Designing a nanobody against a molybdopterin synthase sulfur carrier subunit

An arginine stands out on the molybdopterin synthase sulfur carrier subunit from Kyrpidia, placing a positive charge beside a hydrophobic patch. The starting nanobody meets it with aspartates, while its binding loops, the CDRs, cover the patch and a neighbouring loop.

Target sequence: MRVNVLWFAELADRMNERETVIELPEGVAVRDLRGRVGDQFGQIADLLDRCMVAINGEYAGPERVLKSGDQVAFIPPVSGG

Starting nanobody: QVQLQESGGGLVQAGGSLRLSCAASGNISSIKYMGWYRQAPGKEREFVAGILLGATDYADSVKGRFTISRDNAKNTVYLQMNSLKPEDTAVYYCAAGSKFNSPDYWGQGTQVTVSS

This is the structural model for those sequences.
Amino acid sequence: MRVNVLWFAELADRMNERETVIELPEGVAVRDLRGRVGDQFGQIADLLDRCMVAINGEYAGPERVLKSGDQVAFIPPVSGG
Amino acid sequence: QVQLQESGGGLVQAGGSLRLSCAASGNISSIKYMGWYRQAPGKEREFVAGILLGATDYADSVKGRFTISRDNAKNTVYLQMNSLKPEDTAVYYCAAGSKFNSPDYWGQGTQVTVSS
Repeated sequence: MRVNVLWFAELADRMNERETVIELPEGVAVRDLRGRVGDQFGQIADLLDRCMVAINGEYAGPERVLKSGDQVAFIPPVSGG
Repeated sequence: QVQLQESGGGLVQAGGSLRLSCAASGNISSIKYMGWYRQAPGKEREFVAGILLGATDYADSVKGRFTISRDNAKNTVYLQMNSLKPEDTAVYYCAAGSKFNSPDYWGQGTQVTVSS
């Protein structure tokens, strides 16, 4: 299945793009996605663990199972504060 | 339903600043995303800035000059526009919805004109 992952703020800067389509096995949960993204994109791995995850505009817990076409956002903490 | 009311547009000289406001009313609990779009004469409407759960994004053409912010207590989104250029001249639309950059609701638009 495919999901759209949105990068914001420092994540977008490090990724040098705003959105990435990621292919996943069926039944992957948010916790599994976080691990896979950190493994695939080392440049954001250190920040990723501090990010909240939102799916289709709502915060989602680690057990939330992803569906094809989901819009997934990693919401970084407010920096510089 | 949701209503969006823009304000703050006007005429400004190049290099100047403007602050746009957009107040949301109605069923505001359905709104997760808020953003700004613009349409210049003869061009398609384009994304300017968006905010989702405190996270922000900007079009490359405005990055570093424009700042989006949201006051959740007032259900209002702002666009601070600095270092304005004549090419920023457009009608600016407030937009809102449940998913980032996929708005369900639109404001009426407010004109911004930047003279050289």

Numbering runs sequentially along each chain, without an antibody scheme. All structures and outcomes here are model predictions, untested by experiment. Each candidate makes one or two swaps in the nanobody and is compared with the reference, the best design so far.

Candidate 1. What happens with threonine in place of Lys99, in CDR3? Prediction: The candidate underperforms in silico. Lys99 lies against the target's Asn56 and Gln71, whereas the threonine variant cannot be placed with confidence. A short, branched side chain probably lacks the reach to cover these polar residues.

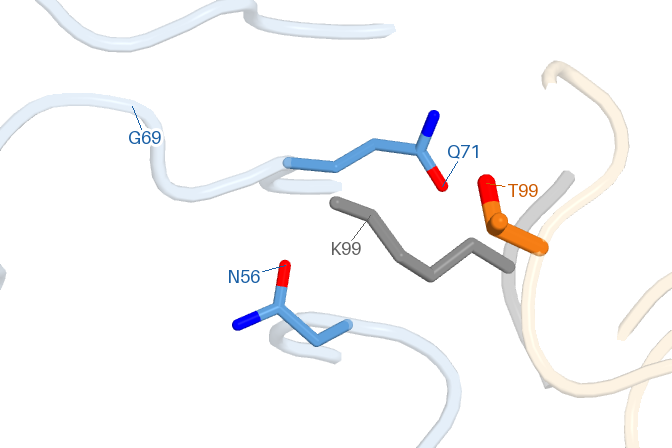
Threonine (orange) in place of Lys99 (gray), laid onto the earlier pose, with target Asn56, Gly69 and Gln71 (blue). In every panel, a dashed line is a polar contact in that particular model; only those that persist from model to model count as bonds in the text.

Candidate 2. How does the design fare with leucine in place of Asp57 in CDR2 and tyrosine in place of Phe100 in CDR3? Prediction: It is far inferior by the score. In the reference, Asp57 touches target Phe8 and forms a salt bridge with Arg18, while Phe100 rests on target Leu6 and Phe8. No reliable pose emerges. Either the lost charge or the added hydroxyl could be responsible.

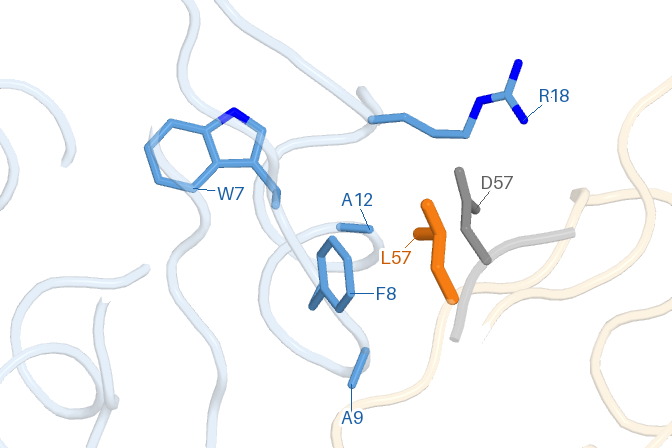
Leucine in place of Asp57, near target Trp7, Phe8 and Arg18.

Candidate 3. What follows from alanine in place of Leu52 in CDR2, together with threonine in place of Lys99? Prediction: Affinity is expected to fall sharply. Leu52 only grazes target Phe8, Gly57, Ala73 and Ile75, and the variant's placement is uncertain. The setback exceeds that of threonine alone, suggesting that the leucine fills useful space or supports its loop.

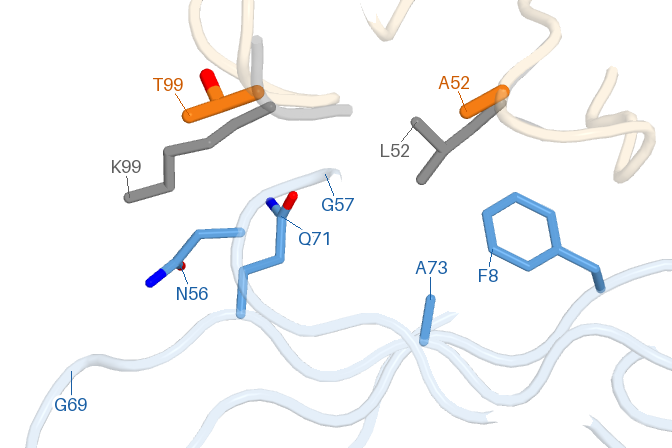
Alanine at 52 and threonine at 99, laid onto the earlier pose, near target Phe8, Asn56, Gly57 and Gln71.

Candidate 4. What is the effect of phenylalanine in place of Ala55, in CDR2? Prediction: The modelled interface deteriorates. The alanine's methyl group sits against target Phe8 and Ile75, but with the ring the binding mode becomes uncertain. Phenylalanine suits hydrophobic neighbours chemically, so the likely problem is its size.

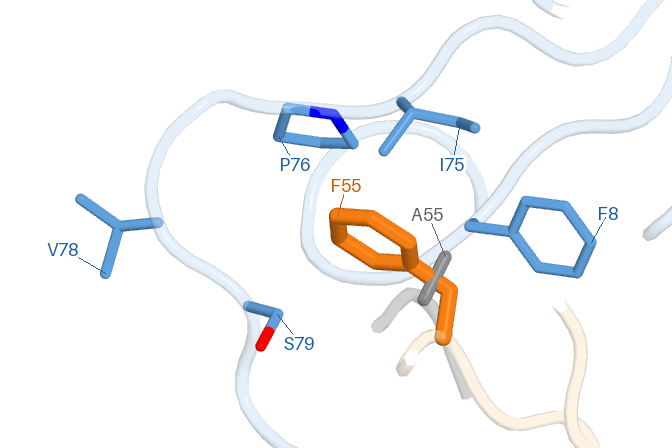
Phenylalanine in place of Ala55, near target Phe8, Ile75 and Pro76.

Candidate 5. How do methionine in place of Lys32 in CDR1 and histidine in place of Phe100 perform together? Prediction: They underperform badly in silico. Lys32 lies along target Gly57 and Glu58, and Phe100 combines hydrophobic packing with a backbone hydrogen bond to target Gln71. The variant has no dependable pose. Polar histidine may cover target Leu6 and Phe8 poorly, though the effects of the two swaps cannot be separated.

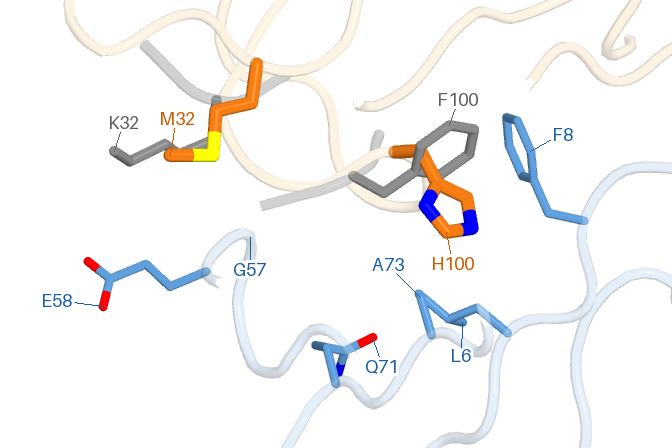
Histidine at 100 and methionine at 32, near target Leu6, Phe8, Gly57 and Glu58.

Candidate 6. What about histidine in place of Lys32? Prediction: The candidate is about level by the score. Histidine keeps the contact with target Gly57, trades Glu58 for Asn56, and hydrogen-bonds to the Asn56 backbone. Meanwhile, the nanobody's Lys99 loses its packing on target Gln71, and Phe100 loses its backbone bond there. Gains and losses seem to cancel, and the reference stays.

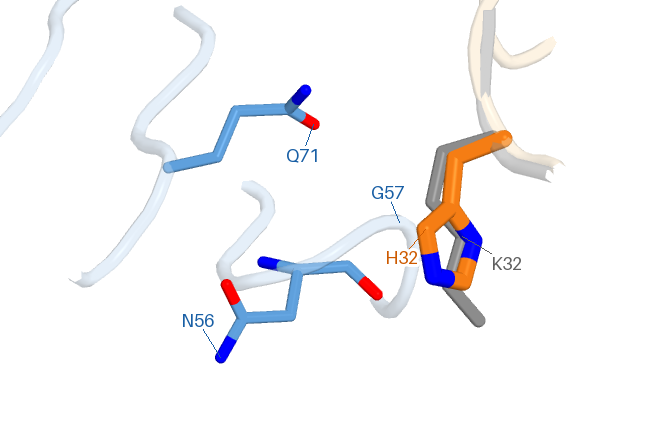
Histidine in place of Lys32, with the old binder laid onto the new pose, near target Asn56, Gly57 and Gln71.

Candidate 7. What does phenylalanine in place of Leu52 do? Prediction: It is expected to reduce affinity greatly. Leucine's light contacts around target Phe8 and Ala73 give way to an unresolved binding mode. Read alongside the alanine variant, this suggests a space that suits a medium-sized side chain, with little room for a rigid ring.

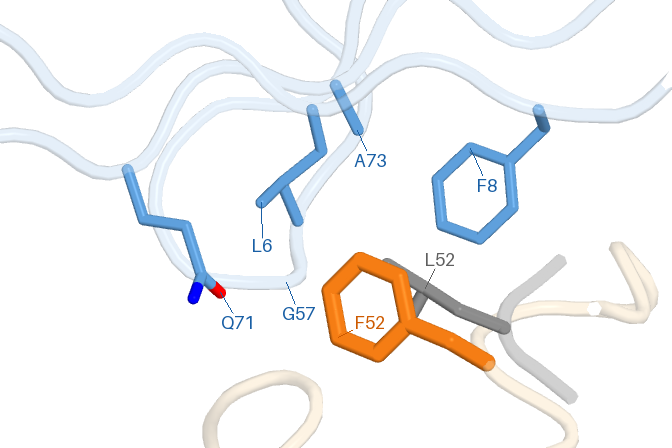
Phenylalanine in place of Leu52, near target Leu6, Phe8, Gly57 and Ala73.

Candidate 8. How does proline in place of Leu53, in CDR2, compare? Prediction: It is much inferior by the score. Leu53 nestles against target Tyr59 and Ile75, while the proline variant finds no convincing position. Proline offers less hydrophobic reach and restricts the backbone, so it may both weaken the packing and distort the loop.

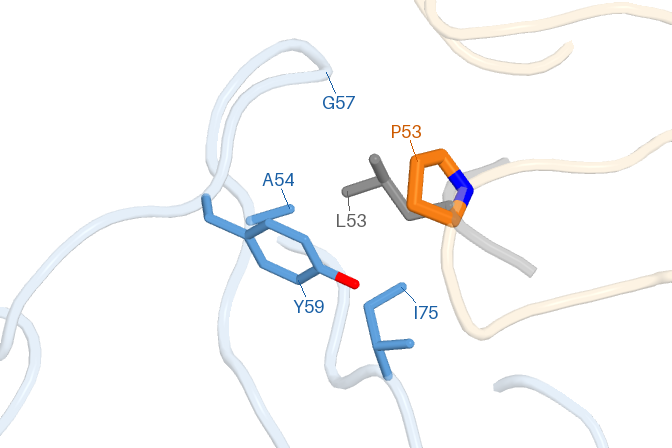
Proline in place of Leu53, laid onto the earlier pose, near target Tyr59 and Ile75.

Candidate 9. What results from glycine in place of Leu53 and tyrosine in place of Ser98, in CDR3? Prediction: The modelled interface deteriorates severely. Glycine removes the side chain that meets target Tyr59 and Ile75, and tyrosine adds bulk where serine just brushes target Asn56 and Gly57. With no trustworthy pose, both lost packing and crowding remain possible causes.

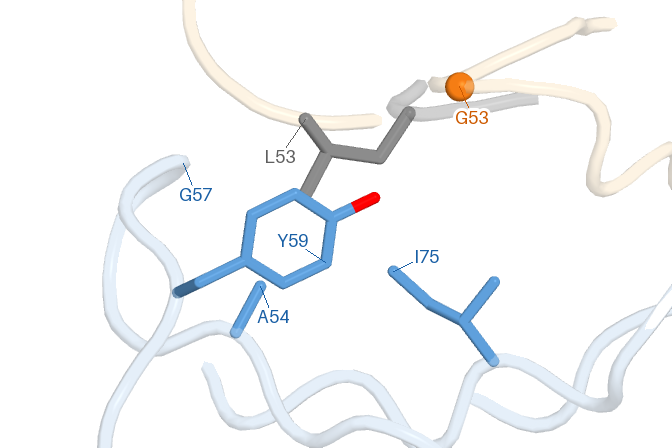
Glycine in place of Leu53, near target Ala54, Gly57, Tyr59 and Ile75.

Candidate 10. What happens with leucine in place of Asp57 on its own? Prediction: The candidate underperforms by a wide margin in silico, and its placement is unreliable. Leucine might still lie against target Phe8, but it cannot form aspartate's salt bridge with Arg18. That charge pair therefore looks important, and this swap alone is enough to produce a setback like that of candidate 2.

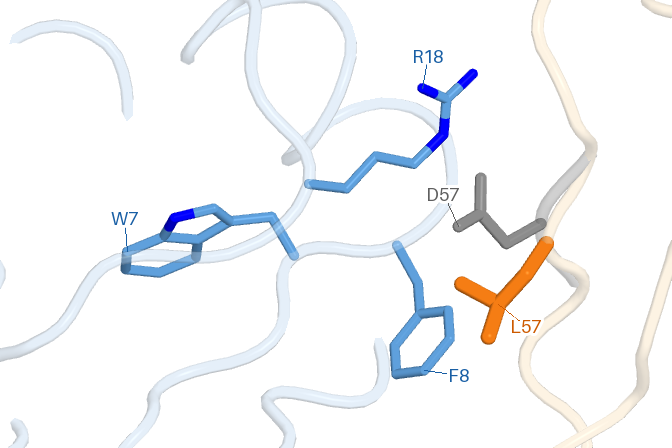
Leucine in place of Asp57, laid onto the earlier pose, near target Trp7, Phe8 and Arg18.

Candidate 11. What is the outcome of glycine in place of Ala55 and arginine in place of Lys99? Prediction: The pair is expected to reduce affinity substantially. Glycine gives up the methyl group facing target Phe8 and Ile75, while arginine keeps the charge but presents a broader tip where lysine meets target Asn56 and Gln71. The complex is too uncertain to show which matters more.

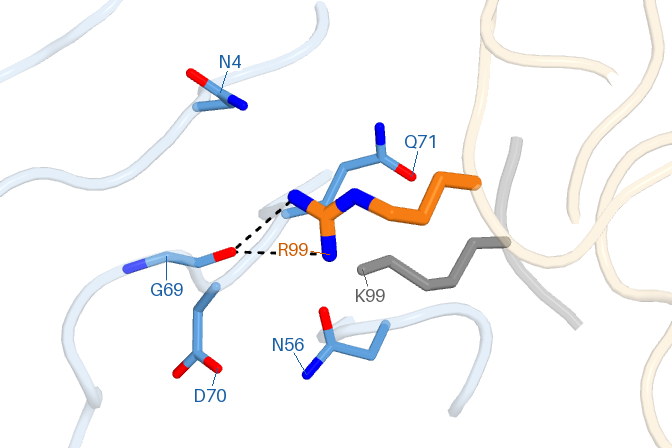
Arginine in place of Lys99, near target Asn56, Gly69, Asp70 and Gln71.

Candidate 12. How does aspartate in place of Ala59, in CDR2, fare? Prediction: It is superior by the score. Both residues make only glancing contact with target Arg18, so the contacts do not explain the gain. Extra negative charge near the arginine may help at a distance. Asp59 is carried forward in the new reference.

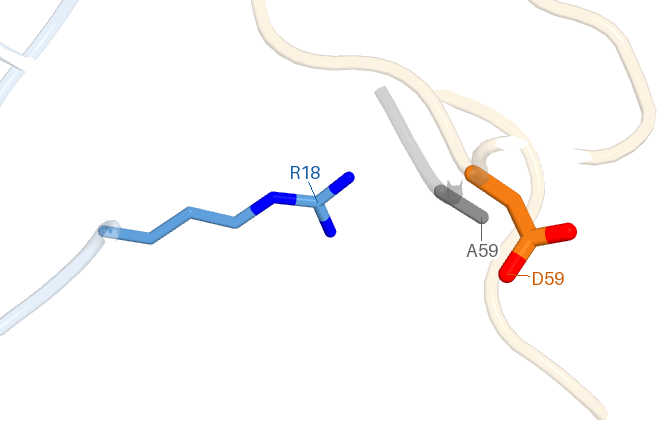
Aspartate in place of Ala59, near target Arg18.

Candidate 13. What comes of tryptophan in place of Tyr58, in CDR2? Prediction: In silico, performance is essentially unchanged. The tyrosine's backbone hydrogen bond to target Arg18 disappears, and tryptophan hardly meets that residue. Neither the bond nor the particular ring seems decisive, and the swap is not kept.

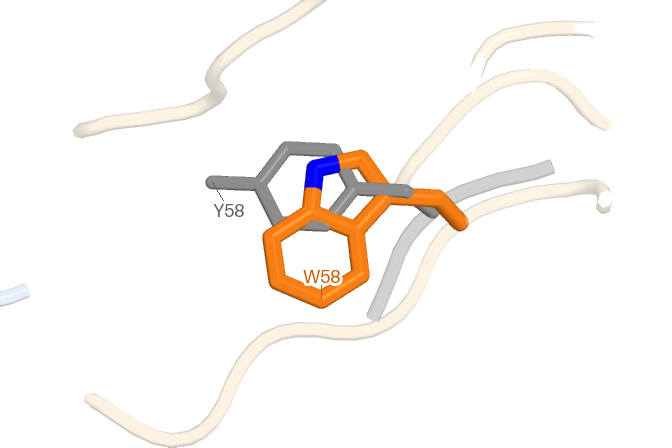
Tryptophan in place of Tyr58, with no target residue close enough to be drawn.

Candidate 14. What do arginine in place of Tyr58 and lysine in place of Ser98 do together? Prediction: The modelled interface improves. Where serine only skims target Asn56 and Gly57, lysine forms a salt bridge with target Glu58. The nanobody's Arg58 loses the backbone bond to target Arg18 and brings a like charge close to it. The salt bridge is the more obvious benefit, but neither swap is tested alone here. Both enter the reference.

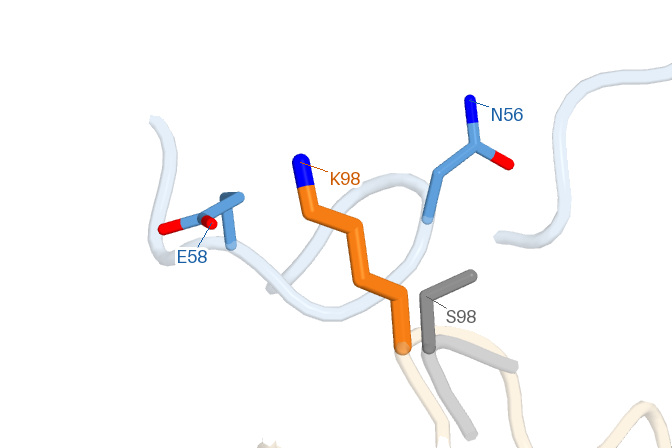
Lysine in place of Ser98, near target Asn56 and Glu58.

Candidate 15. How does the design respond to tyrosine in place of Lys32? Prediction: It is far inferior by the score. In this reference, Lys32 touches target Gly57 and forms a salt bridge with Glu58; the tyrosine variant yields no credible pose. Since the mostly uncharged histidine is tolerated earlier, crowding by the larger ring seems a likelier cause than lost charge.

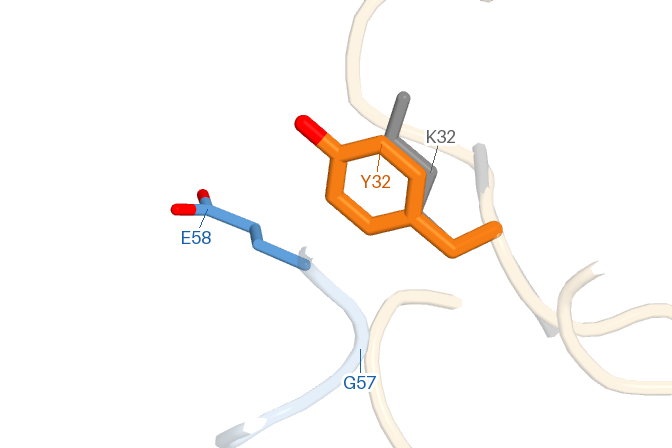
Tyrosine in place of Lys32, near target Gly57 and Glu58.

Candidate 16. What changes with arginine in place of Phe100? Prediction: Affinity is expected to decline. Arginine keeps the contact with target Leu6 and the backbone bond to Gln71, but leaves Phe8 for Arg18, hydrogen-bonding to its backbone despite the like charge. The nanobody's Tyr33 and Leu52 now pack against target Phe8, and its Phe47 against Arg18. Its Arg58 no longer sits close to Arg18, but Asp60 loses its salt bridge there. The new contacts apparently fail to repay the lost ring and charge pair.

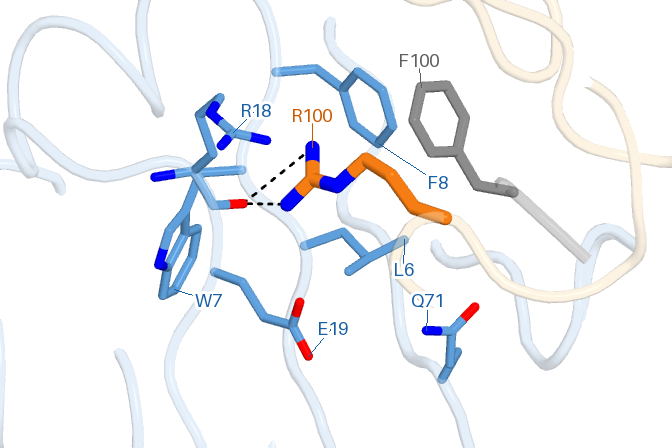
Arginine in place of Phe100, near target Leu6, Phe8, Arg18 and Gln71.

Candidate 17. What is the result of serine in place of Lys32? Prediction: The candidate outperforms the reference by a large margin in silico. Serine gives up the salt bridge with target Glu58, stays against Gly57 and gains a hydrogen bond to the Gly57 backbone. The nanobody's Lys98 now packs against Glu58 as well as pairing with its charge. A small polar residue probably fits the glycine closely and leaves Lys98 more room. Ser32 joins the reference.

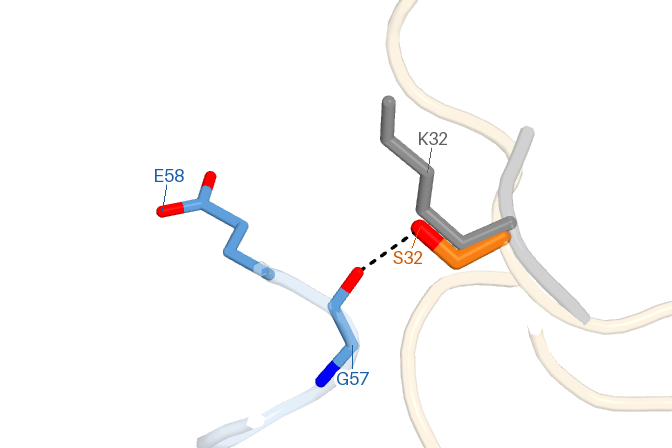
Serine in place of Lys32, near target Gly57 and Glu58.

Candidate 18. How does phenylalanine in place of Leu53 perform? Prediction: The modelled interface deteriorates. Leucine now leans on target Tyr59 alone, and phenylalanine adds Gly57 and Ile75. The broader contact does not account for the decline, though fitting the larger ring may impose strain.

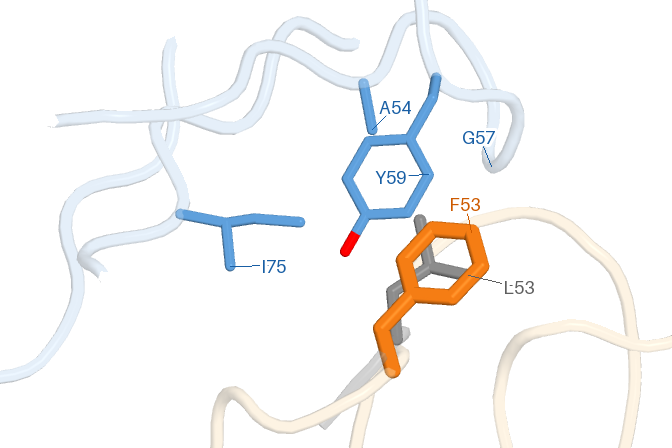
Phenylalanine in place of Leu53, near target Gly57, Tyr59 and Ile75.

Candidate 19. What follows from histidine in place of Leu53 and serine in place of Lys98? Prediction: The expected affinity is about the same. Histidine stays against target Tyr59 and adds a hydrogen bond to the Gly57 backbone. Serine surrenders the packing and salt bridge with target Glu58, only brushing Asn56 and Gly57. The swaps may offset each other, or both may matter little. The reference is retained.

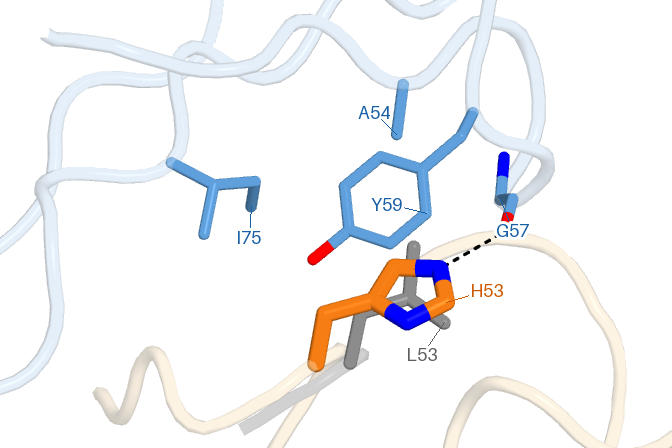
Histidine in place of Leu53, near target Gly57, Tyr59 and Ile75.

The best design overall is candidate 17, which differs from the start by Ser32, Arg58, Asp59 and Lys98. It is far superior to the starting nanobody by the score, and its interface is modelled with confidence.

Final nanobody: QVQLQESGGGLVQAGGSLRLSCAASGNISSISYMGWYRQAPGKEREFVAGILLGATDRDDSVKGRFTISRDNAKNTVYLQMNSLKPEDTAVYYCAAGKKFNSPDYWGQGTQVTVSS

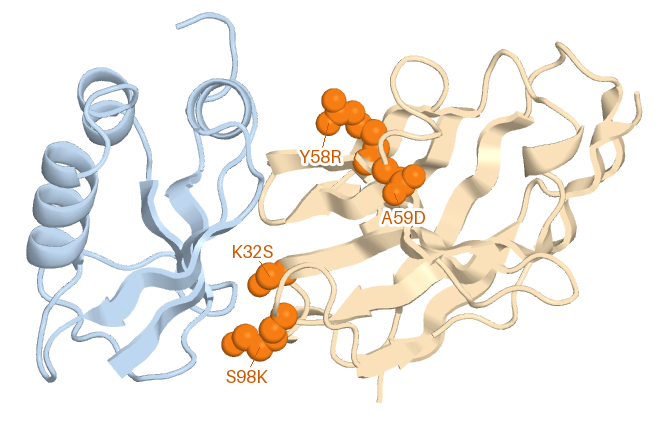
The final complex, with the target pale blue, the nanobody pale orange and the side chains that differ from the start as orange spheres.

Around the target's Arg18, the predictions favor negative charge: salt bridges from the nanobody's Asp57 and Asp60, with Asp59 nearby. Position 58 is more permissive, accepting tyrosine, tryptophan or, alongside Lys98, arginine.

On the target's Leu6, Phe8, Tyr59 and Ile75, they favor nonpolar side chains of well-matched size: alanine at nanobody position 55, leucine at 52 and 53, and phenylalanine at 100. Histidine at 53 is a possible alternative, seen only alongside another swap.

Along the target's loop from Asn56 to Glu58, they favor a small hydrogen-bonding serine at nanobody position 32 and a long lysine at 99, which also reaches target Gln71. Lys98 complements target Glu58, although its own contribution is not isolated.

The swaps to avoid, by these predictions, are leucine at 57, phenylalanine at 52, 53 or 55, tyrosine at 32, proline at 53, threonine at 99 and arginine at 100. In the models, this target rewards close fit and well-placed charge more than added bulk.